User: The target is a DUF2695 domain-containing protein from Nocardioides, possibly just one domain of it: MVEPSESECLLCFLRRAVAGDGCAHTWEHVLRFREARVPRAVGLEQRLLGVGARCDCTVLERGFWPARALWQRDLDTDELTEPTPWPGCAGVGATSARPCAHWVRRTRWDVPSGW

The starting binder is a nanobody: QVQLVESGGGVVQTGDSLMLSCTVSGHTQSTVEAGWFRQTPRKQREFVAAISDEGSDTIYGNSVKGRFTVSRDNAKNMVYLRMNSLKPEDTAVYFCAVAEMKYSKGGGRKIKIYWGQGTQVTVSS

Structure prediction before any mutation:
Amino acid sequence: MVEPSESECLLCFLRRAVAGDGCAHTWEHVLRFREARVPRAVGLEQRLLGVGARCDCTVLERGFWPARALWQRDLDTDELTEPTPWPGCAGVGATSARPCAHWVRRTRWDVPSGW
Amino acid sequence: QVQLVESGGGVVQTGDSLMLSCTVSGHTQSTVEAGWFRQTPRKQREFVAAISDEGSDTIYGNSVKGRFTVSRDNAKNMVYLRMNSLKPEDTAVYFCAVAEMKYSKGGGRKIKIYWGQGTQVTVSS
């Protein structure tokens, strides 16, 4: 069972939780984060629906992508690859439900760097 | 190899509608998101719209939300952008793009983006 850390953002927590415990196609991990870190953010699921997410894993697939600067370009294949291992959370305030600096919404992809 | 060809661009008047088409050919085996981007000479390439590989989820840039509609017909390997209520600010070269995404063990992602050559849209006042 994965628990959020005090300064860990929602997205970094979800990345760890989905990788470790999987996704039941529910809000299980989002709700665990809300209860532990931001219990007053009762509209969190509704805001995530607004970015195209429908469950824990789709927050990462459809809502937010790693910031372009974190991706590595494979010079042999011209592919962009997420860093492995993940560089960790950049940190957020104790009551924040916002992504840390390592995440951007998909609609704000860094176009000049090729997406 | 994946190839993209845009069509449907042209010169139109403010308030007009226009539909762009993108033909996607070549091999694509992974989840393939499709999208539209636009470029003006003085600005960086701007995200316009994206659609999931099955067509059920769409995302729009703030400047086009409510006016543009992205869609796809996977049987025909086509991606579309219907542009309504066009403004002079929409003048740009529009690029179709597809993102071929693959997942590795451990949850990492690899993305290869293919771009079309672009089609010019010019909106006169």

Where do they meet?

Reply: The binder's CDR3 runs along the target's strand from D78 to T81, pairing backbones with L80 and E82, and reaches the target's W65, W71 and W115. CDR1 and CDR2 meet the target's R62, R106 and T107, while the framework covers its W109 and V111. Every structure here, and every gain, loss or lack of change, is computed rather than measured. Numbering is sequential along each chain, not by an antibody scheme, and swaps are always in the binder.

User: What happens with G108D and I111M?

Reply: The pair is predicted to be harmful. In the starting design, I111 rests against the target's W65 and W71 and pairs backbones with its L80, while G108 only grazes the target's E82 and T84. The variant has no reliable placement, so its contacts are unknown. An aspartate beside the target's E82 might be repelled, but the swaps cannot be judged separately.

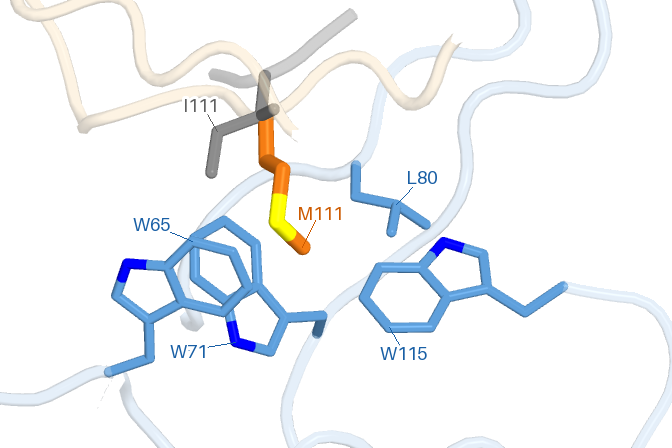
I111M near the target's W65, W71, L80 and W115, with the old side chain gray, the new one orange and target residues blue. In every panel, a dashed line is a polar contact in that particular model; the text follows the consensus of the predictions, so the two can differ.

User: And K110R with I111D?

Reply: This too is predicted to be harmful, and the binder cannot be placed with confidence. K110 originally lies against the target's T81, and arginine keeps its charge. Putting aspartate against the target's tryptophans seems the likelier problem, since burying a charge is costly.

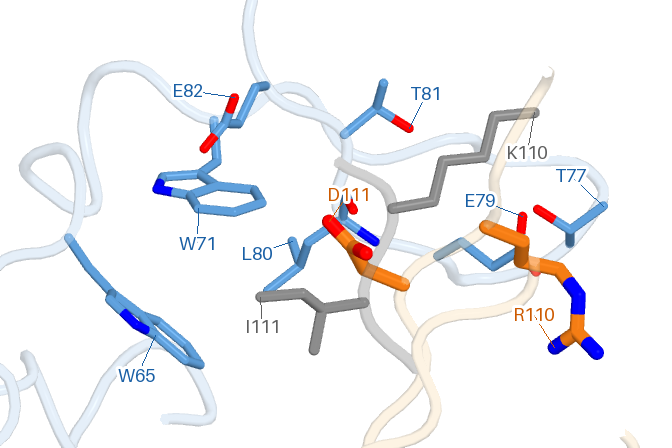
I111D and K110R, laid onto the earlier design's pose, near the target's W65, W71, E79, L80 and T81.

User: What about V98I alone?

Reply: It is predicted to be harmless, with no real gain. Valine and isoleucine at this CDR3 position both just brush the target's W115, so the extra carbon appears to find little to do. The starting design remains the current lead.

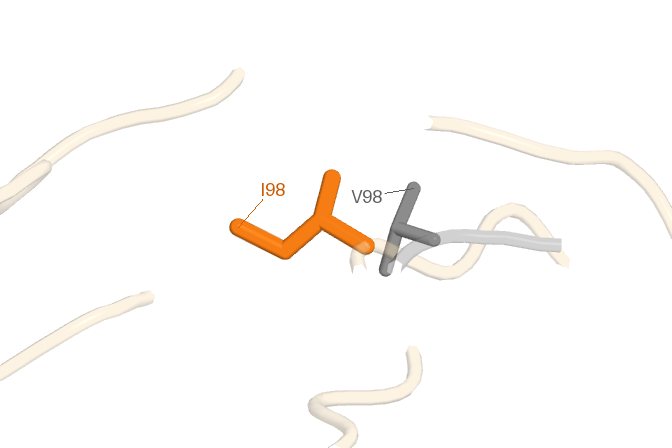
V98I, with no target residue close enough to be drawn.

User: How do A99K and K110V fare?

Reply: Together they are predicted to be harmless. A99 hardly reaches the target's W115, whereas K99 leans on its W109 but comes near its positive R106. V110 keeps the contact with the target's T81 and adds E79, which also gains a salt bridge from the binder's K102. Added contact and charge repulsion may cancel, and neither swap is kept.

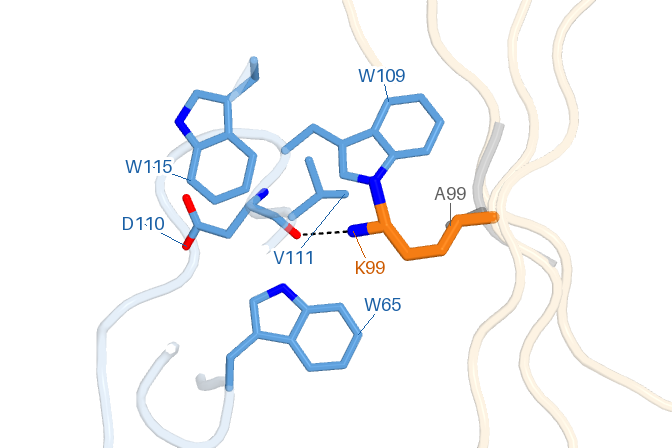
A99K near the target's W65, W109, D110, V111 and W115.

User: What does D57Y do?

Reply: The swap is predicted to be harmless. In CDR2, D57 forms a salt bridge with the target's R62; tyrosine gives that up and lies against the target's V51 and G52. It looks like an even trade of charge pairing for surface contact, and the current lead stays.

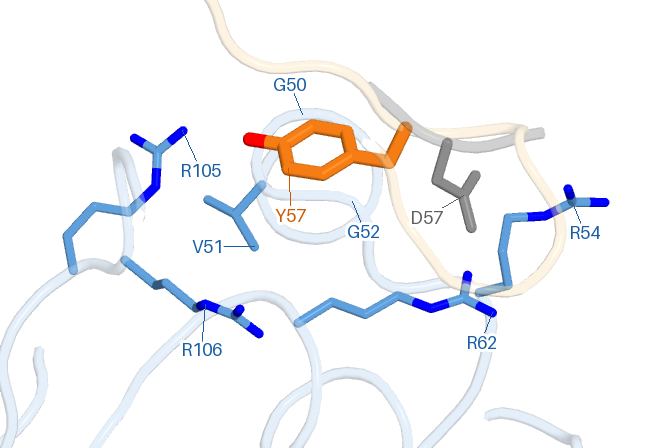
D57Y near the target's V51, G52, R62, R105 and R106.

User: How about G108Y with I111F?

Reply: That combination is predicted to be harmful. No dependable complex emerges, so whether phenylalanine can take over I111's contacts with the target's W65 and W71 is unknown. Replacing glycine with a bulky ring near the target's E82 could equally be responsible.

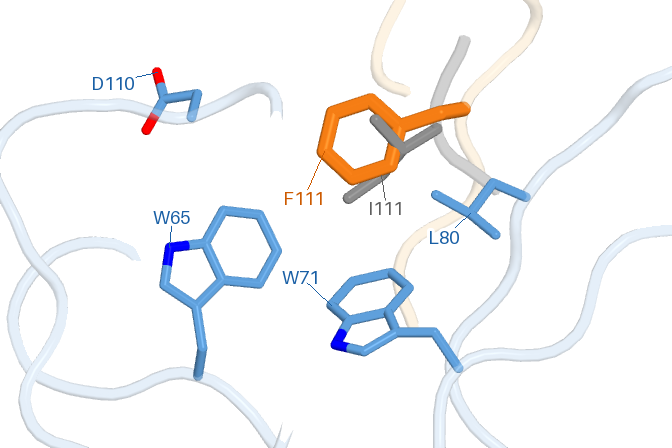
I111F near the target's W65, W71, L80 and D110.

User: What comes of E33L, E54I and G108T?

Reply: The trio is predicted to be helpful and becomes the current lead. In CDR1, E33 gives up a salt bridge with the target's R106, and leucine settles against its W115, a suitable partner for a nonpolar side chain. E54 has no consistent contact, and I54 only skims the target's V51 and G52. T108 makes fuller contact with the target's E82 than glycine does, and the binder's K102 pairs with the target's E79. No single swap can take the credit.

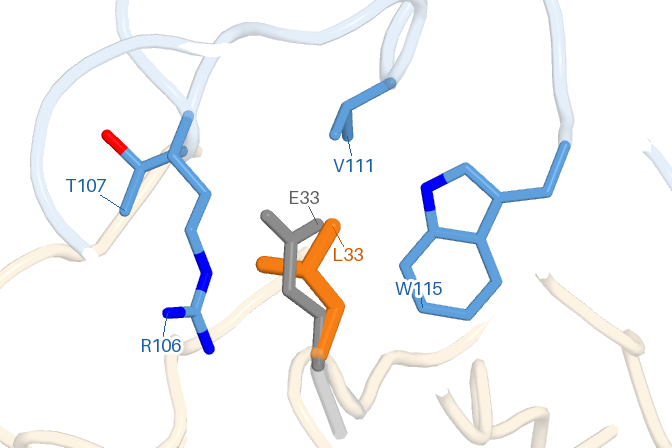
E33L, with the old binder laid onto the new pose, near the target's R106, T107, V111 and W115.

User: From there, what about L33F and T108K?

Reply: They are predicted to be harmless, and are not adopted. F33 keeps leucine's contact with the target's W115 and adds P112, but the binder's A97 loses W115. K108 leaves the target's E82 and approaches its like-charged R15. The binder's S52 gains a hydrogen bond to the target's D110 while D53 loses a salt bridge with its R106, so the changes seem to balance.

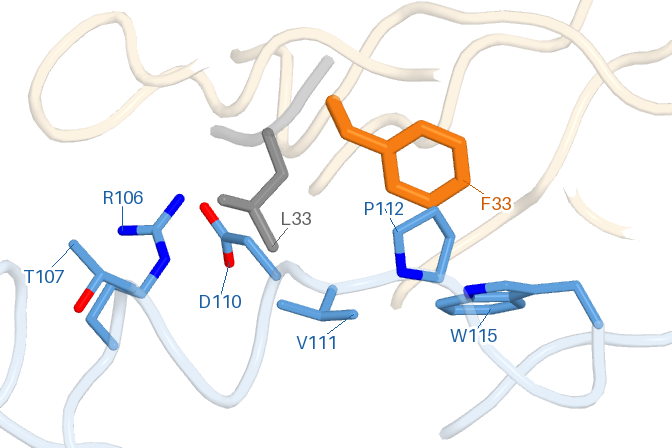
L33F near the target's R106, D110, V111, P112 and W115.

User: And L33F with T108N?

Reply: Again, the variant is predicted to be harmless. N108 trades threonine's contact with the target's E82 for a hydrogen bond to its T84. F33 once more spans the target's P112 and W115 as A97 loses its contact, suggesting that the ring competes with a neighbor for the same surface. L33 and T108 stay.

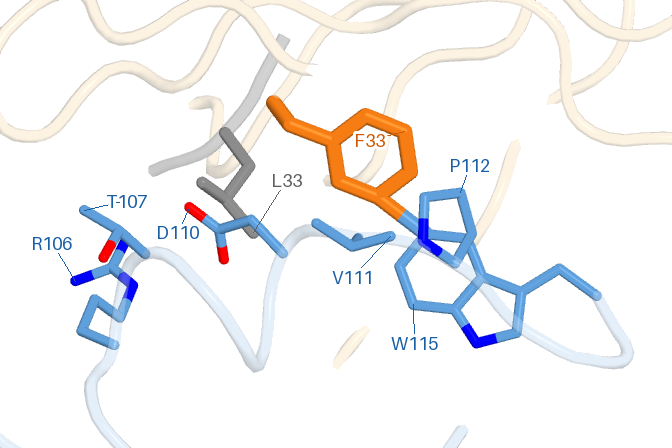
L33F near the target's T107, D110, V111, P112 and W115.

User: What about A50L, V98I and R109F?

Reply: These are predicted to be very harmful, leaving no trustworthy placement. In the current lead, R109 hydrogen-bonds to the backbone of the target's L60 and holds its E82 through a salt bridge and backbone bonds. Phenylalanine cannot supply the side-chain bonds, making it a strong suspect. Leucine could also crowd the spot where A50 grazes the target's V111, while V98I is tolerated on its own in the starting design.

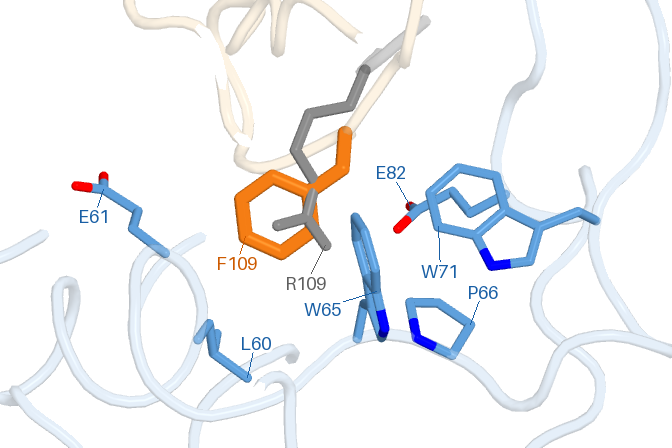
R109F near the target's L60, E61, W65, P66, W71 and E82.

User: How does V98I do with Y103G?

Reply: The pair is predicted to be harmless and leaves the current lead in place. V98 and Y103 make only glancing contact with the target's W115 and E61, respectively, and their replacements make no lasting contact. The tyrosine ring apparently contributes little.

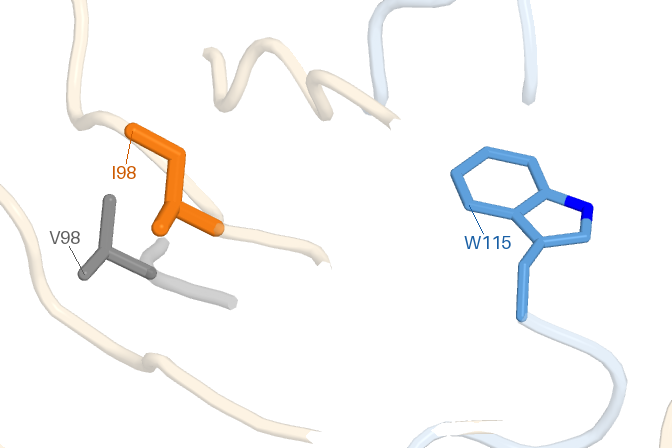
V98I near the target's W115.

User: What about K102R and Y103R?

Reply: This variant is predicted to be helpful, and both arginines are carried forward. R102 preserves lysine's salt bridge with the target's E79, and R103 turns a marginal contact with its E61 into a salt bridge. The binder's K110 gains a hydrogen bond to the target's T81, though M101 loses its W65. Matching positive charges to these glutamates plausibly explains the gain.

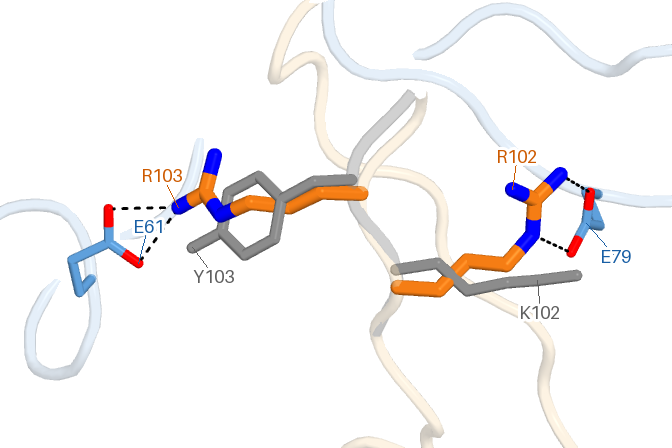
K102R and Y103R near the target's E61 and E79.

User: What happens when D57Y comes with I111Y?

Reply: Together they are predicted to be helpful, giving a new current lead. Y57 drops the salt bridge that D57 now makes with the target's R105 but stays against its T107. Y111 keeps the target's W65, W109 and the backbone pairing with L80, and exchanges W71 for closer contact with L80. The binder's M101 also regains the target's W65.

An aromatic ring plausibly suits these tryptophans; the earlier phenylalanine comes with G108Y, so it is no clean comparison. D57Y alone is neutral in the starting design, which points toward Y111 without isolating it.

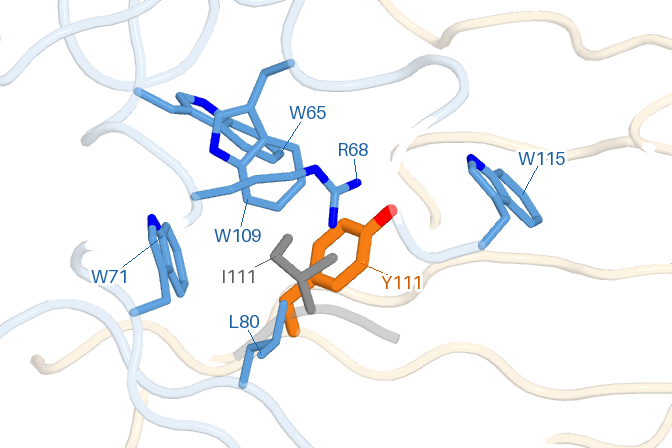
I111Y near the target's W65, R68, W71, L80, W109 and W115.

User: And D53G with V98L?

Reply: They are predicted to be strongly harmful, and the binder's position becomes uncertain. Glycine removes D53's salt bridge with the target's R106 and may loosen CDR2. V98 has no regular contact here, but leucine might disturb the base of CDR3, so the cause is unsettled.

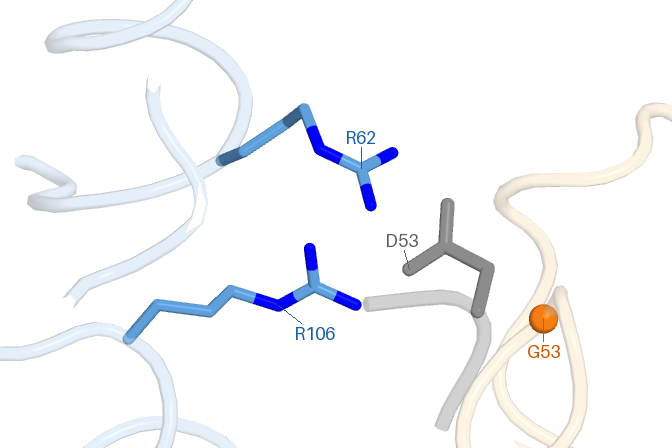
D53G, laid onto the earlier design's pose, near the target's R62 and R106.

User: What does Q29G do?

Reply: It is predicted to be helpful and joins the current lead. Neither residue at this CDR1 position keeps contact with the target, so direct contacts do not explain the gain. Elsewhere, L33 picks up the target's P112 and K110 forms a salt bridge with its E79, perhaps because glycine lets the loop settle differently.

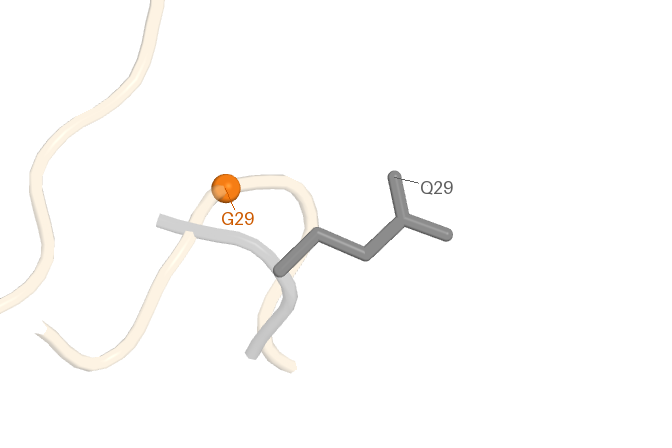
Q29G, with the old binder laid onto the new pose and no target residue close enough to be drawn.

User: How about V32M, G55V and R109P?

Reply: The set is predicted to be very harmful, with no credible complex. Proline lacks both arginine's charge and a backbone NH, so it would undo much of R109's bonding to the target's L60 and E82. The other swaps could matter too: V32 sits against the target's W65 and R106, where methionine may not fit, and valine adds bulk where G55 skims its R62.

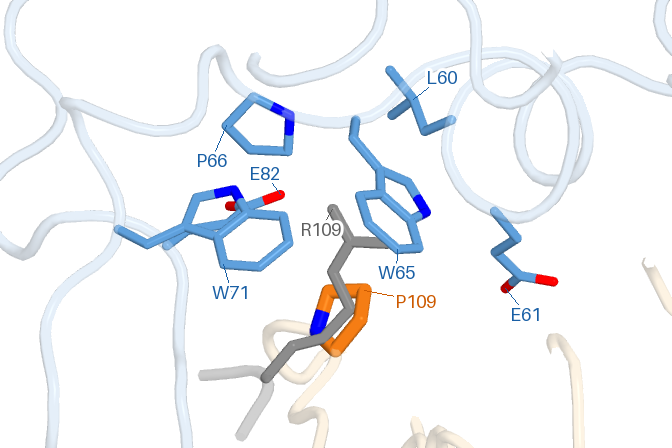
R109P near the target's L60, E61, W65, P66, W71 and E82.

User: And I59T?

Reply: By itself, this swap is predicted to be severely harmful. I59 in CDR2 presses against the target's P112, whereas threonine merely brushes its W109. The binder's F47 also loses the target's P112, L33 loses its D110, and M101 loses its W71. The smaller, polar side chain probably fails to support the nonpolar cluster around that proline.

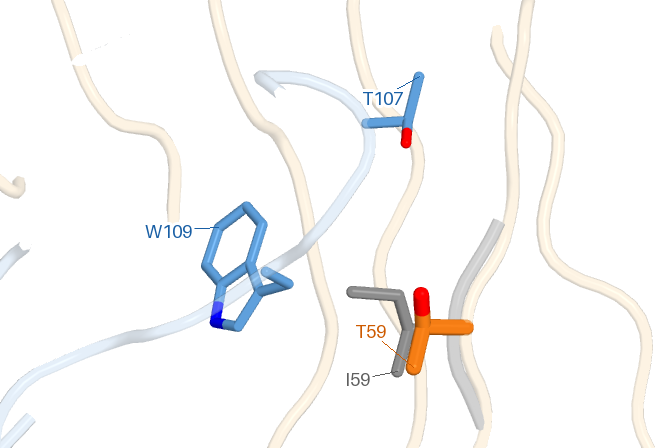
I59T, with the old binder laid onto the new pose, near the target's T107 and W109.

User: What about T31I, K110I and I113D?

Reply: The combination is predicted to be very harmful. Position 31 stays clear of the target either way. I110 still touches the target's E79 but loses the salt bridge to it and the hydrogen bond to T81. D113 replaces nonpolar contact with the target's W115 by a hydrogen bond, and despite some new contacts elsewhere, L33 loses the target's D110 and P112. Since valine at 110 is tolerated in an earlier variant, the charge beside the tryptophan may be the greater cost.

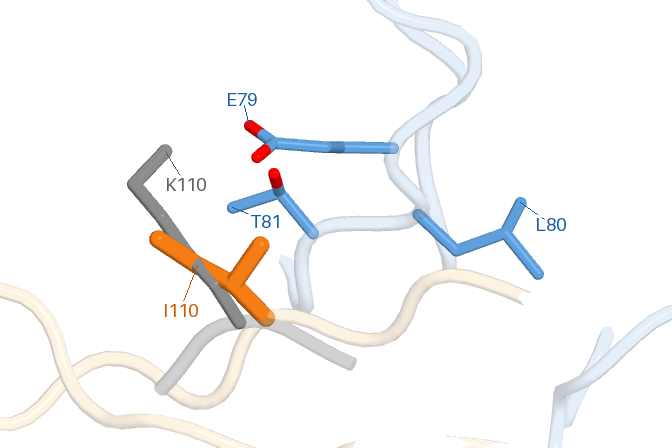
K110I near the target's E79, L80 and T81.

User: And A97Q with K110I?

Reply: This is predicted to be strongly harmful, and the binder cannot be positioned reliably. A97 tucks against the target's W115, where a longer, polar glutamine may not fit. Isoleucine also cannot reproduce K110's polar bonds to the target's E79 and T81, and either change could contribute.

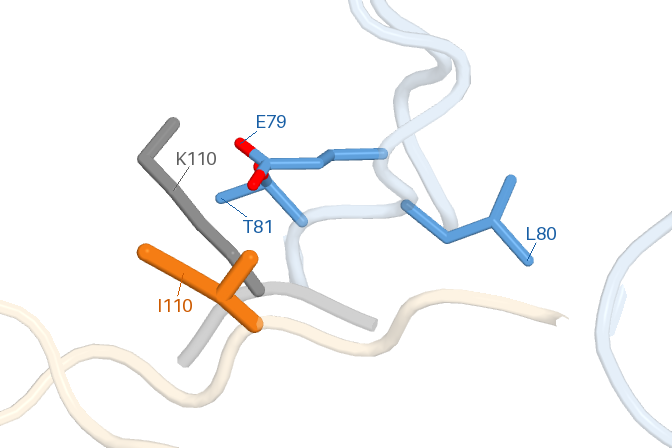
K110I beside the target's E79, L80 and T81.

User: Which design comes out best overall?

Reply: The current lead, carrying Q29G, E33L, E54I, D57Y, K102R, Y103R, G108T and I111Y. It is predicted to be far better than the start, with a confidently modelled interface: QVQLVESGGGVVQTGDSLMLSCTVSGHTGSTVLAGWFRQTPRKQREFVAAISDIGSYTIYGNSVKGRFTVSRDNAKNMVYLRMNSLKPEDTAVYFCAVAEMRRSKGGTRKYKIYWGQGTQVTVSS

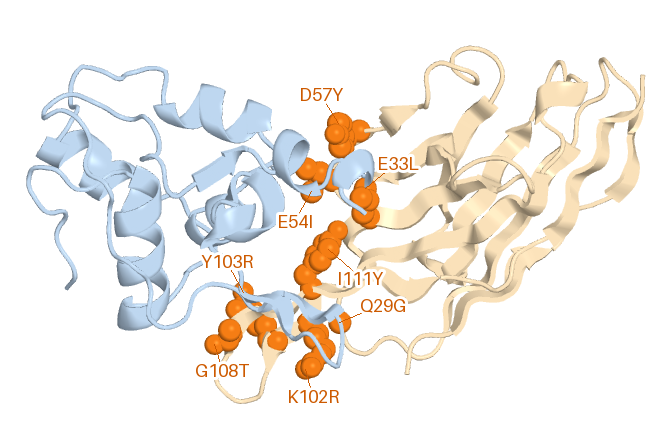
The whole final complex, with the target pale blue, the binder pale orange and side chains that differ from the start as orange spheres.

User: So what does this target want from a binder?

Reply: The predictions favor a CDR3 that pairs backbones with the target's L80 and E82 and offers positive side chains to its glutamates: R109 for E82, and R102 and K110 for E79. R103 pairs with the target's E61 when introduced, though that bridge is not a steady feature of the final model.

They also favor nonpolar cover for the target's P112 and W115, from the binder's L33, F37, F47, I59 and I113, with small residues at 50 and 97. The binder's V32, M101 and Y111 meet the target's W65, and D53 supplies a negative partner for its R106. Glycine is favored at 29, while 108 accommodates threonine, asparagine or lysine.

The clearest thing to avoid is a smaller, polar residue at 59. With less certainty, because those swaps come in groups, the predictions disfavor replacing R109 or D53, enlarging A50 or A97, and putting aspartate at 111 or 113 against the target's tryptophans.